Mutating an antibody Fv against a DUF3617 family protein

The target was a DUF3617 family protein from the Rhizobium/Agrobacterium group: MKCCLYTAIALTYLGITGAAFADETPFLQSLAGDWIGGGMMKRSTSSSPINLDCNFKTQASGEALSMKGTCRGMIVITRAVSASIKANGTQYAGTYIGPSGGISGLQGKRSGEAINLAVRWSRVINGDRSATMTIQRVDANAIRIRTVDKDPTSGQQVVTSEINLRRD

The starting Fv, with heavy (HC) and light (LC) chains each numbered sequentially, was: VH: QVQLKESGPGILQPSQTLSLTCSFSGFSLSEEFVAVSWIRQPSGKGLEWLAHINDLDEKSYNPSLKSRLKISKDTSNNQVFLKITSVDTADTATYYCVQESEGYWGQGTSVTVSS VL: DIVLTQSPGSLAVSLGQRATISCRASESLSKAFGKSMHWYQQKPGQPPKLLIYRASTRASGIPDRFSGSGSRTDFTLTINPVEADDVATYYCQQQDGDIFTFGAGTKLEIK

Predicted structure:
Amino acid sequence: MKCCLYTAIALTYLGITGAAFADETPFLQSLAGDWIGGGMMKRSTSSSPINLDCNFKTQASGEALSMKGTCRGMIVITRAVSASIKANGTQYAGTYIGPSGGISGLQGKRSGEAINLAVRWSRVINGDRSATMTIQRVDANAIRIRTVDKDPTSGQQVVTSEINLRRD
Amino acid sequence: QVQLKESGPGILQPSQTLSLTCSFSGFSLSEEFVAVSWIRQPSGKGLEWLAHINDLDEKSYNPSLKSRLKISKDTSNNQVFLKITSVDTADTATYYCVQESEGYWGQGTSVTVSS
Amino acid sequence: DIVLTQSPGSLAVSLGQRATISCRASESLSKAFGKSMHWYQQKPGQPPKLLIYRASTRASGIPDRFSGSGSRTDFTLTINPVEADDVATYYCQQQDGDIFTFGAGTKLEIK
Repeated sequence: MKCCLYTAIALTYLGITGAAFADETPFLQSLAGDWIGGGMMKRSTSSSPINLDCNFKTQASGEALSMKGTCRGMIVITRAVSASIKANGTQYAGTYIGPSGGISGLQGKRSGEAINLAVRWSRVINGDRSATMTIQRVDANAIRIRTVDKDPTSGQQVVTSEINLRRD
Repeated sequence: QVQLKESGPGILQPSQTLSLTCSFSGFSLSEEFVAVSWIRQPSGKGLEWLAHINDLDEKSYNPSLKSRLKISKDTSNNQVFLKITSVDTADTATYYCVQESEGYWGQGTSVTVSS
Repeated sequence: DIVLTQSPGSLAVSLGQRATISCRASESLSKAFGKSMHWYQQKPGQPPKLLIYRASTRASGIPDRFSGSGSRTDFTLTINPVEADDVATYYCQQQDGDIFTFGAGTKLEIK
């Protein structure tokens, strides 16, 4: 019995870390659910705020989060709002469809309780196609979504939307 | 100051197409959260909503009349249009255009369908 | 499909008293986002005017003697006290997203 002396070599993949894998799944699952709330938006950095009431449904599936909702303002006007983001490690990419319509790009990363996203608008808004969006887990039952854009005249950063949500 | 003014043919015959124009000022359909509706009222009767168009060019219609209605807009000229095909005497009414965002109404235009 | 039942069809009220107008929806509005109840006043020979939106919020320039209340299927417009200028027809309107339905109206008269 001389022919089967093959020692099983344990291959250790020392380059594979857990940090790039399921780390985002628990965070994204914590954002899943039905959410109700509101806040404000501005048509431009120089406009008066429009008060909004909003409902969202969020679904987490692995490293992806889908957010779909409706916001209501200006007496009878309703708007569908949606976002779809996917994590790869701590990096995020996705799309956003806001009250103005059009598909905007999202790209960024999570830091602590907040996903910080660079926005690339589908068109020029407030002088360019750039803004920032933050999706923050305020606590287990509260989310804040905030957009900041630069005023093209003054150069100041202006909060152009803020939606505060609580679990329904 | 939001103002809306309706215009139409006044009188037309059965089977024709009713064409209505809403000309407005004090707002634009290039602005977010803006919409215009058409609503009609037969003499001595109640209100009937017909159609809606918003700044995203999204349209909605009264389900019972949908096959006969077409709403459209010309944003650069501040106008909204409504067409009603195959009219009959039941389409005799005052027609209003309405800026839904802030609840402003035009004065209305009278339309009579007579045989 | 939403059906609105507005009652009464007509109402005669003495000056200084309370008028109550009812609107009932065939489906509940309280759990459907994007569904709202609105109230309009139409004086003879005039276009309608928005009084109350989203069940209870007064439109700009509407005096506080007009109030709206209710939820789910049952909504009420209250005028208290009634004044001579309130002679009009009152309509409820249900909104479901971008689809709108009017009630049949209630004529208010002074007796």

All structures and outcomes here were predicted by computation, not measured in experiments.

Round 1 introduced HC S101T + LC S36E. HC S101, in CDR-H3, had rested against target M74 and I77, while LC S36, in CDR-L1, had hydrogen-bonded to target R72. Following these mutations, the binder was predicted to bind less tightly than the starting design, which remained the template. The glutamate formed a salt bridge with target R72, but the threonine traded the serine's partners for target I50. Its extra methyl group may have fitted poorly, though neither mutation was tested alone.

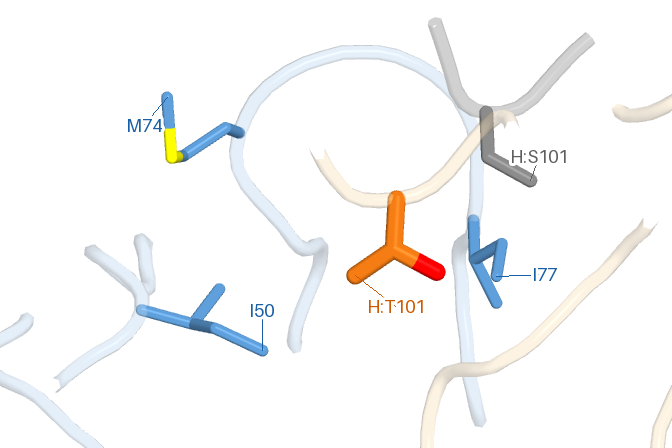
HC S101T is shown with the old side chain in gray, the new one in orange, and target I50, M74 and I77 in blue. In every panel, a dashed line is a polar contact in that particular model; the text follows the consensus of the predictions, so the two can differ.

Round 2 tried HC D55R + HC S101T, pairing the same threonine with a change in CDR-H2, where the aspartate had formed a salt bridge with target R79. Once these were introduced, the modelled interaction weakened greatly. The binder shifted, with the arginine meeting target S100 and the threonine contacting target I50, V76 and the M74 backbone. Putting a positive charge near target R79 probably contributed, since it removed the ion pair.

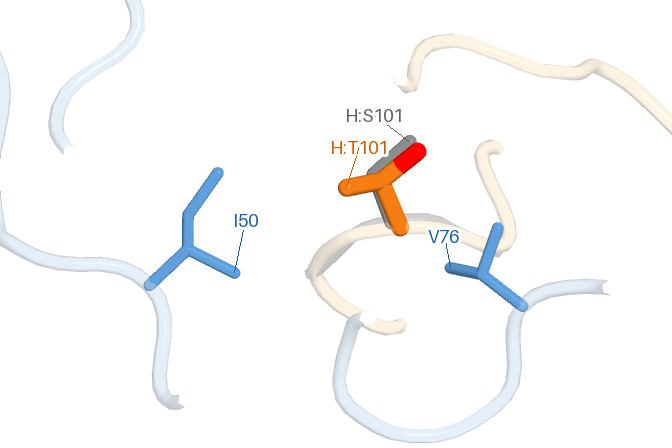
HC S101T is shown near target I50 and V76, with the old binder overlaid on the new pose.

Round 3 made LC Y53V, at a framework tyrosine that had lain against target I75. In predicted binding, this made the design inferior to the template. The valine only grazed target M74, and the pose moved, separating HC F33 and HC S101 from that methionine. Valine was probably too short to replace the ring's broad contact with the isoleucine.

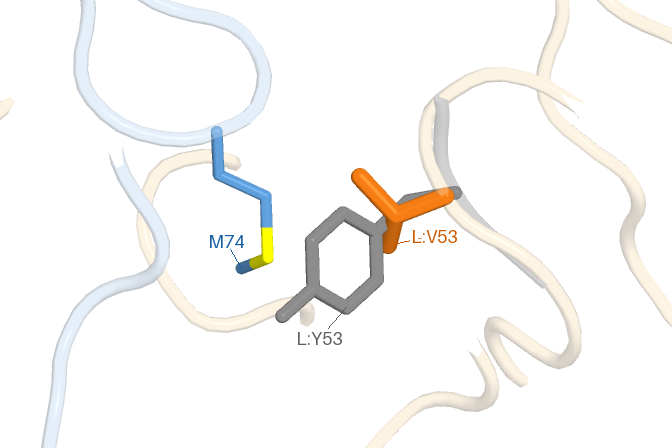
LC Y53V is shown near target M74, with the old binder overlaid on the new pose.

Round 4 changed adjacent CDR-H3 residues with HC S101V + HC E102F. Both had touched target M74, and the serine also target I77. The pair seemed to hurt predicted binding severely. No reliable binding arrangement emerged, so there were no contacts to explain the loss.

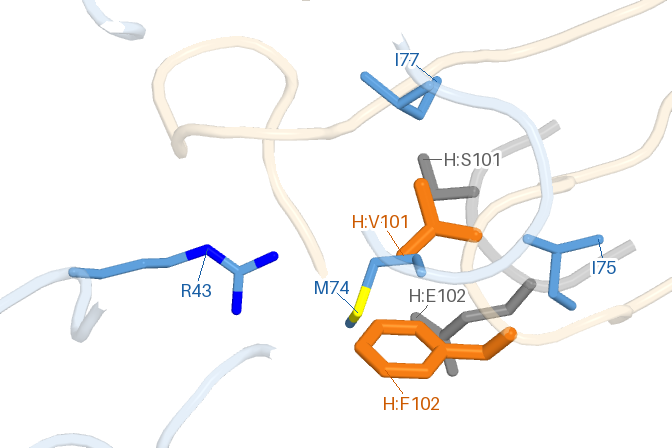
HC S101V + HC E102F is shown with target R43, M74, I75 and I77.

Round 5 tested HC D55N + LC G97I. The aspartate had paired with target R79, and the CDR-L3 glycine had just brushed target T78. With these in place, the binder was predicted to underperform the template. The asparagine hydrogen-bonded to target R79, while the isoleucine hardly reached target R72. As in round 2, losing the negative charge was a plausible cause, although another mutation again came with it.

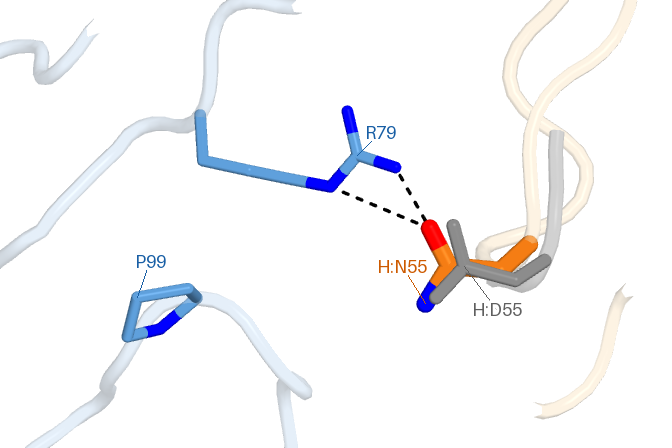
HC D55N is shown with target R79 and P99.

Round 6 introduced HC A35Y + LC R54Q. The CDR-H1 alanine had lightly touched target I77. The CDR-L2 arginine had formed a salt bridge with target D53, lain against target R72 despite their like charges, and hydrogen-bonded to the backbone of target I75. Following these mutations, the binder was expected to bind far less tightly, and it could not be placed with confidence. Crowding by the tyrosine and loss of the arginine's bonds were both possible causes.

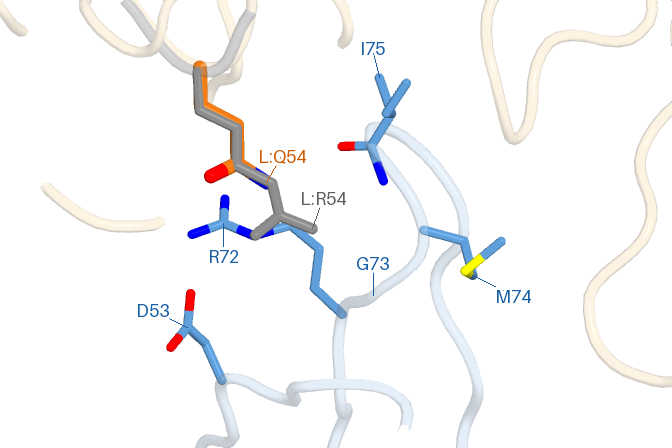
LC R54Q is shown with target D53, R72 and I75, the variant overlaid on the earlier pose.

Round 7 made LC Q95S in CDR-L3, where the glutamine had both touched target V76 and hydrogen-bonded to its backbone. Once serine was introduced, the computed interaction weakened. Contact with the valine survived but the hydrogen bond did not, suggesting that glutamine's length was needed to reach the backbone.

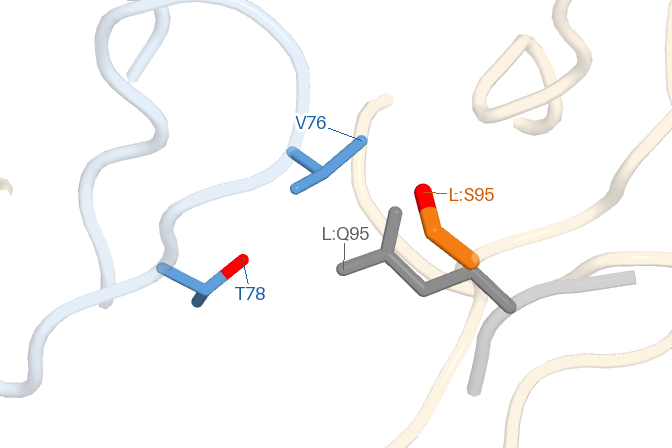
LC Q95S is shown with target V76 and T78.

Round 8 tried HC S101F alone, replacing the serine that had sat against target M74 and I77. This left the design inferior to the template in predicted binding. The ring lay against target M41, R43 and I50 instead, and HC F33 lost target M74. Like threonine, phenylalanine gave up target I77, which suggested that the serine's niche suited only a small residue.

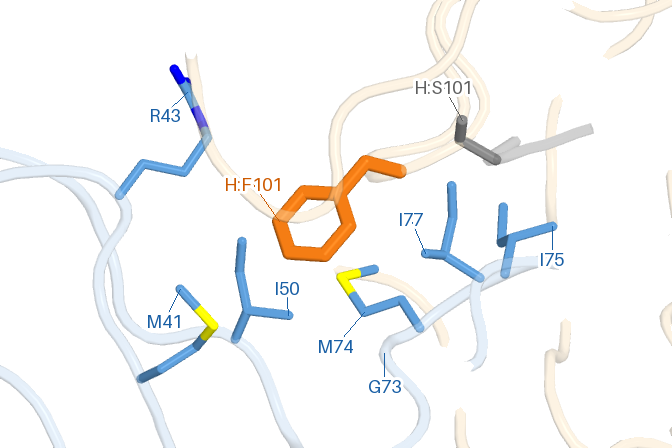
HC S101F is shown with target M41, R43, I50, M74 and I77.

Round 9 combined HC E32N + HC S101V. The CDR-H1 glutamate had hydrogen-bonded to target S100 and, through its backbone, to target R43, and had formed a salt bridge with target R123. The serine had touched target M74 and I77. The combination appeared to hurt modelled binding. The asparagine kept only target S100, and the valine moved to target I50. That move echoed the similarly branched threonine, but either mutation could have caused the loss.

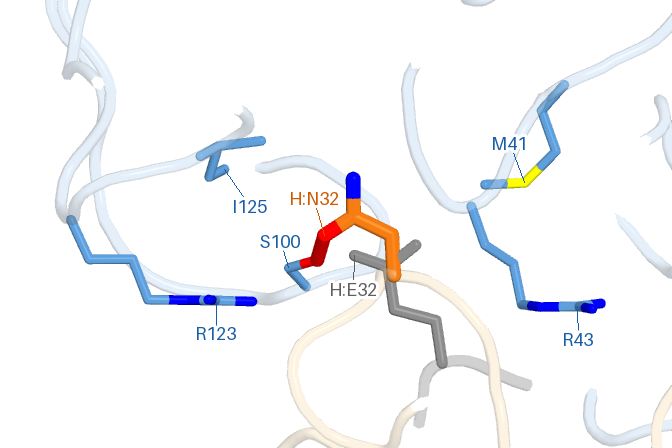
HC E32N is shown with target R43, S100 and R123.

Round 10 tested HC F33Y + LC Y53V. The CDR-H1 phenylalanine had nestled among target M41, L52, G73, M74, I77, R79 and P99, and LC Y53 had covered target I75. With both in place, the binder underperformed the template in the prediction. The new tyrosine kept most of its pocket, adding target I50 and C71 but losing M74, which the valine now touched. Since LC Y53V had been unfavorable alone, the effect of the added hydroxyl remained unclear.

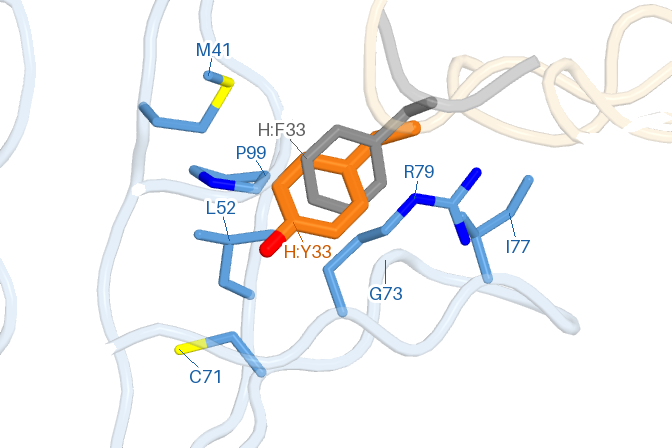
HC F33Y is shown with target M41, L52, C71, I77, R79 and P99.

Round 11 made HC E102G, removing a side chain that had leaned on target M74. Following this mutation, the binder was predicted to hold the target less tightly. The glycine made no lasting contact, so the likely cost was lost packing, perhaps along with a more flexible CDR-H3.

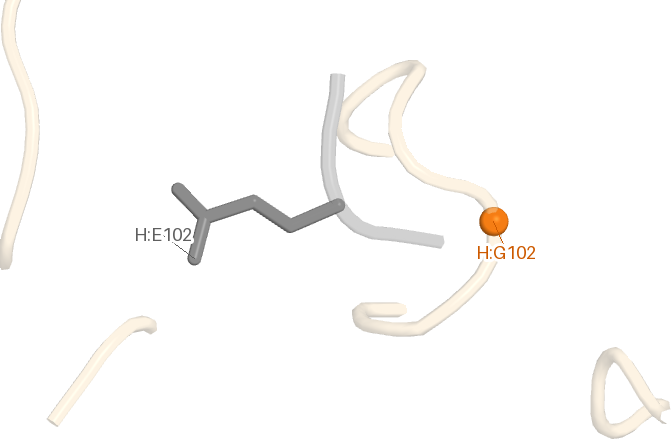
HC E102G is shown with the old binder overlaid on the new pose and no target residue near enough to draw.

Round 12 introduced HC E32Q + LC A59F. The glutamate had engaged target R43, S100 and R123, whereas the CDR-L2 alanine had no consistent partner. Once these were introduced, the predicted interaction strengthened, and this design became the template. The glutamine gave up the salt bridge with target R123 but added a hydrogen bond to the backbone of target R43, and the HC F33 backbone also bonded to R43. The new phenylalanine settled against target I75. The gain could have come from the hydrogen bonds, the added hydrophobic cover, or both.

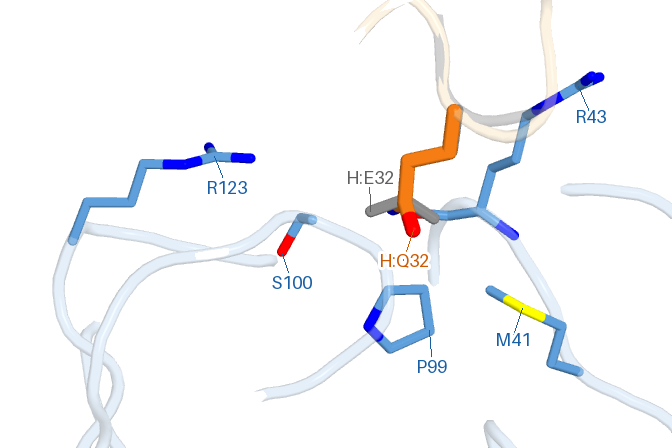
HC E32Q is shown with target R43, S100 and R123.

Round 13 tried LC G34S, at a CDR-L1 glycine with no stable target contact. In computed binding, this made the design superior to the template, and it was carried forward. The serine only skimmed target T78, while HC F33 lost target L52 and G73 and LC S36 lost its bond to target R72. These contacts did not explain the gain, though serine may have steadied the loop.

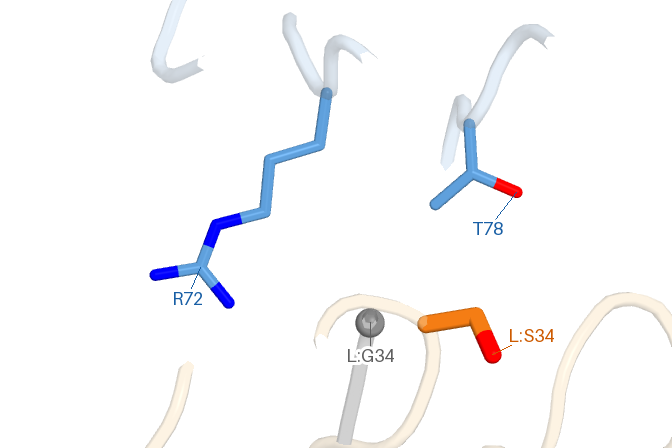
LC G34S is shown with target R72 and T78.

Round 14 tested HC E100H + LC A55V. The CDR-H3 glutamate had rested on target V76, and the CDR-L2 alanine had made no regular contact. The pair seemed to help predicted binding, and both joined the template. The histidine stayed on target V76, the new valine found no steady partner, and LC S34 drew against target T78, although HC F33 lost its backbone bond to target R43. A largely neutral ring may have suited the hydrophobic target V76 better than a carboxylate, but an indirect effect of LC A55V was also possible.

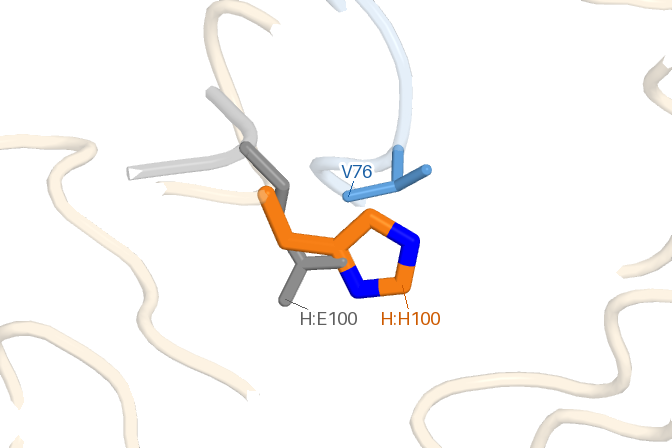
HC E100H is shown with target V76.

Round 15 combined HC Q32D + HC S101K. In the current template, the glutamine had hydrogen-bonded to target R43 and S100, while the serine had touched target I77 and shared a backbone hydrogen bond with target I75. With these in place, the binder was expected to underperform the template, which was retained. The aspartate exchanged its hydrogen bonds to target R43 for a salt bridge, the lysine touched only target M74, and HC E102 lost both that methionine and its own bridge to target R43. Enlarging the serine was again a plausible, though not isolated, cause.

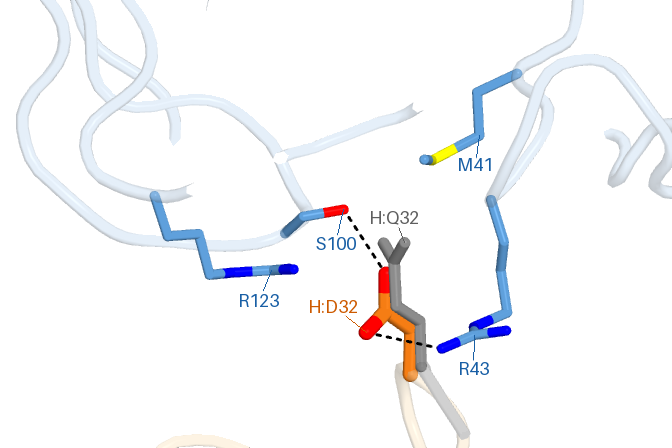
HC Q32D is shown with target R43, S100 and R123.

The best design came from round 14 and carried HC E32Q + HC E100H + LC G34S + LC A55V + LC A59F. It had a confidently modelled interface and was predicted to bind far better than the start: VH: QVQLKESGPGILQPSQTLSLTCSFSGFSLSEQFVAVSWIRQPSGKGLEWLAHINDLDEKSYNPSLKSRLKISKDTSNNQVFLKITSVDTADTATYYCVQHSEGYWGQGTSVTVSS VL: DIVLTQSPGSLAVSLGQRATISCRASESLSKAFSKSMHWYQQKPGQPPKLLIYRVSTRFSGIPDRFSGSGSRTDFTLTINPVEADDVATYYCQQQDGDIFTFGAGTKLEIK

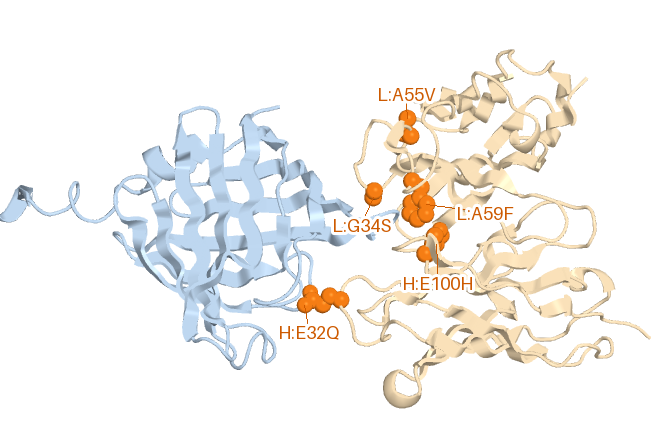
The final complex is shown with the target in pale blue, the binder in pale orange, and side chains that differ from the start as orange spheres.

Overall, the predictions favored close cover of the hydrophobic target stretch from M74 to I77, largely by rings. HC F33 sat in the pocket beside target M74 and I77, LC L50, LC Y53 and LC F59 surrounded target I75, and HC H100, LC H38 and LC F100 met target V76. LC F33 covered the neighboring strands around target N55 and T70.

Around this core, they favored glutamines that reached the target backbone, HC Q32 at target R43 and LC Q95 at target V76, and serine over glycine at LC 34. The preferred design also matched charges, pairing HC D55 with target R79, HC E102 with target R43, and LC R54 with target D53, while managing without a bridge to target R123.

The predictions argued most directly against shortening LC Y53, LC Q95 or HC E102, and against enlarging HC S101, where every variant fared worse, although only phenylalanine was tested alone. Removing the charge of HC D55 or LC R54, or adding bulk at HC A35, also looked unfavorable, but that evidence came only from paired mutations.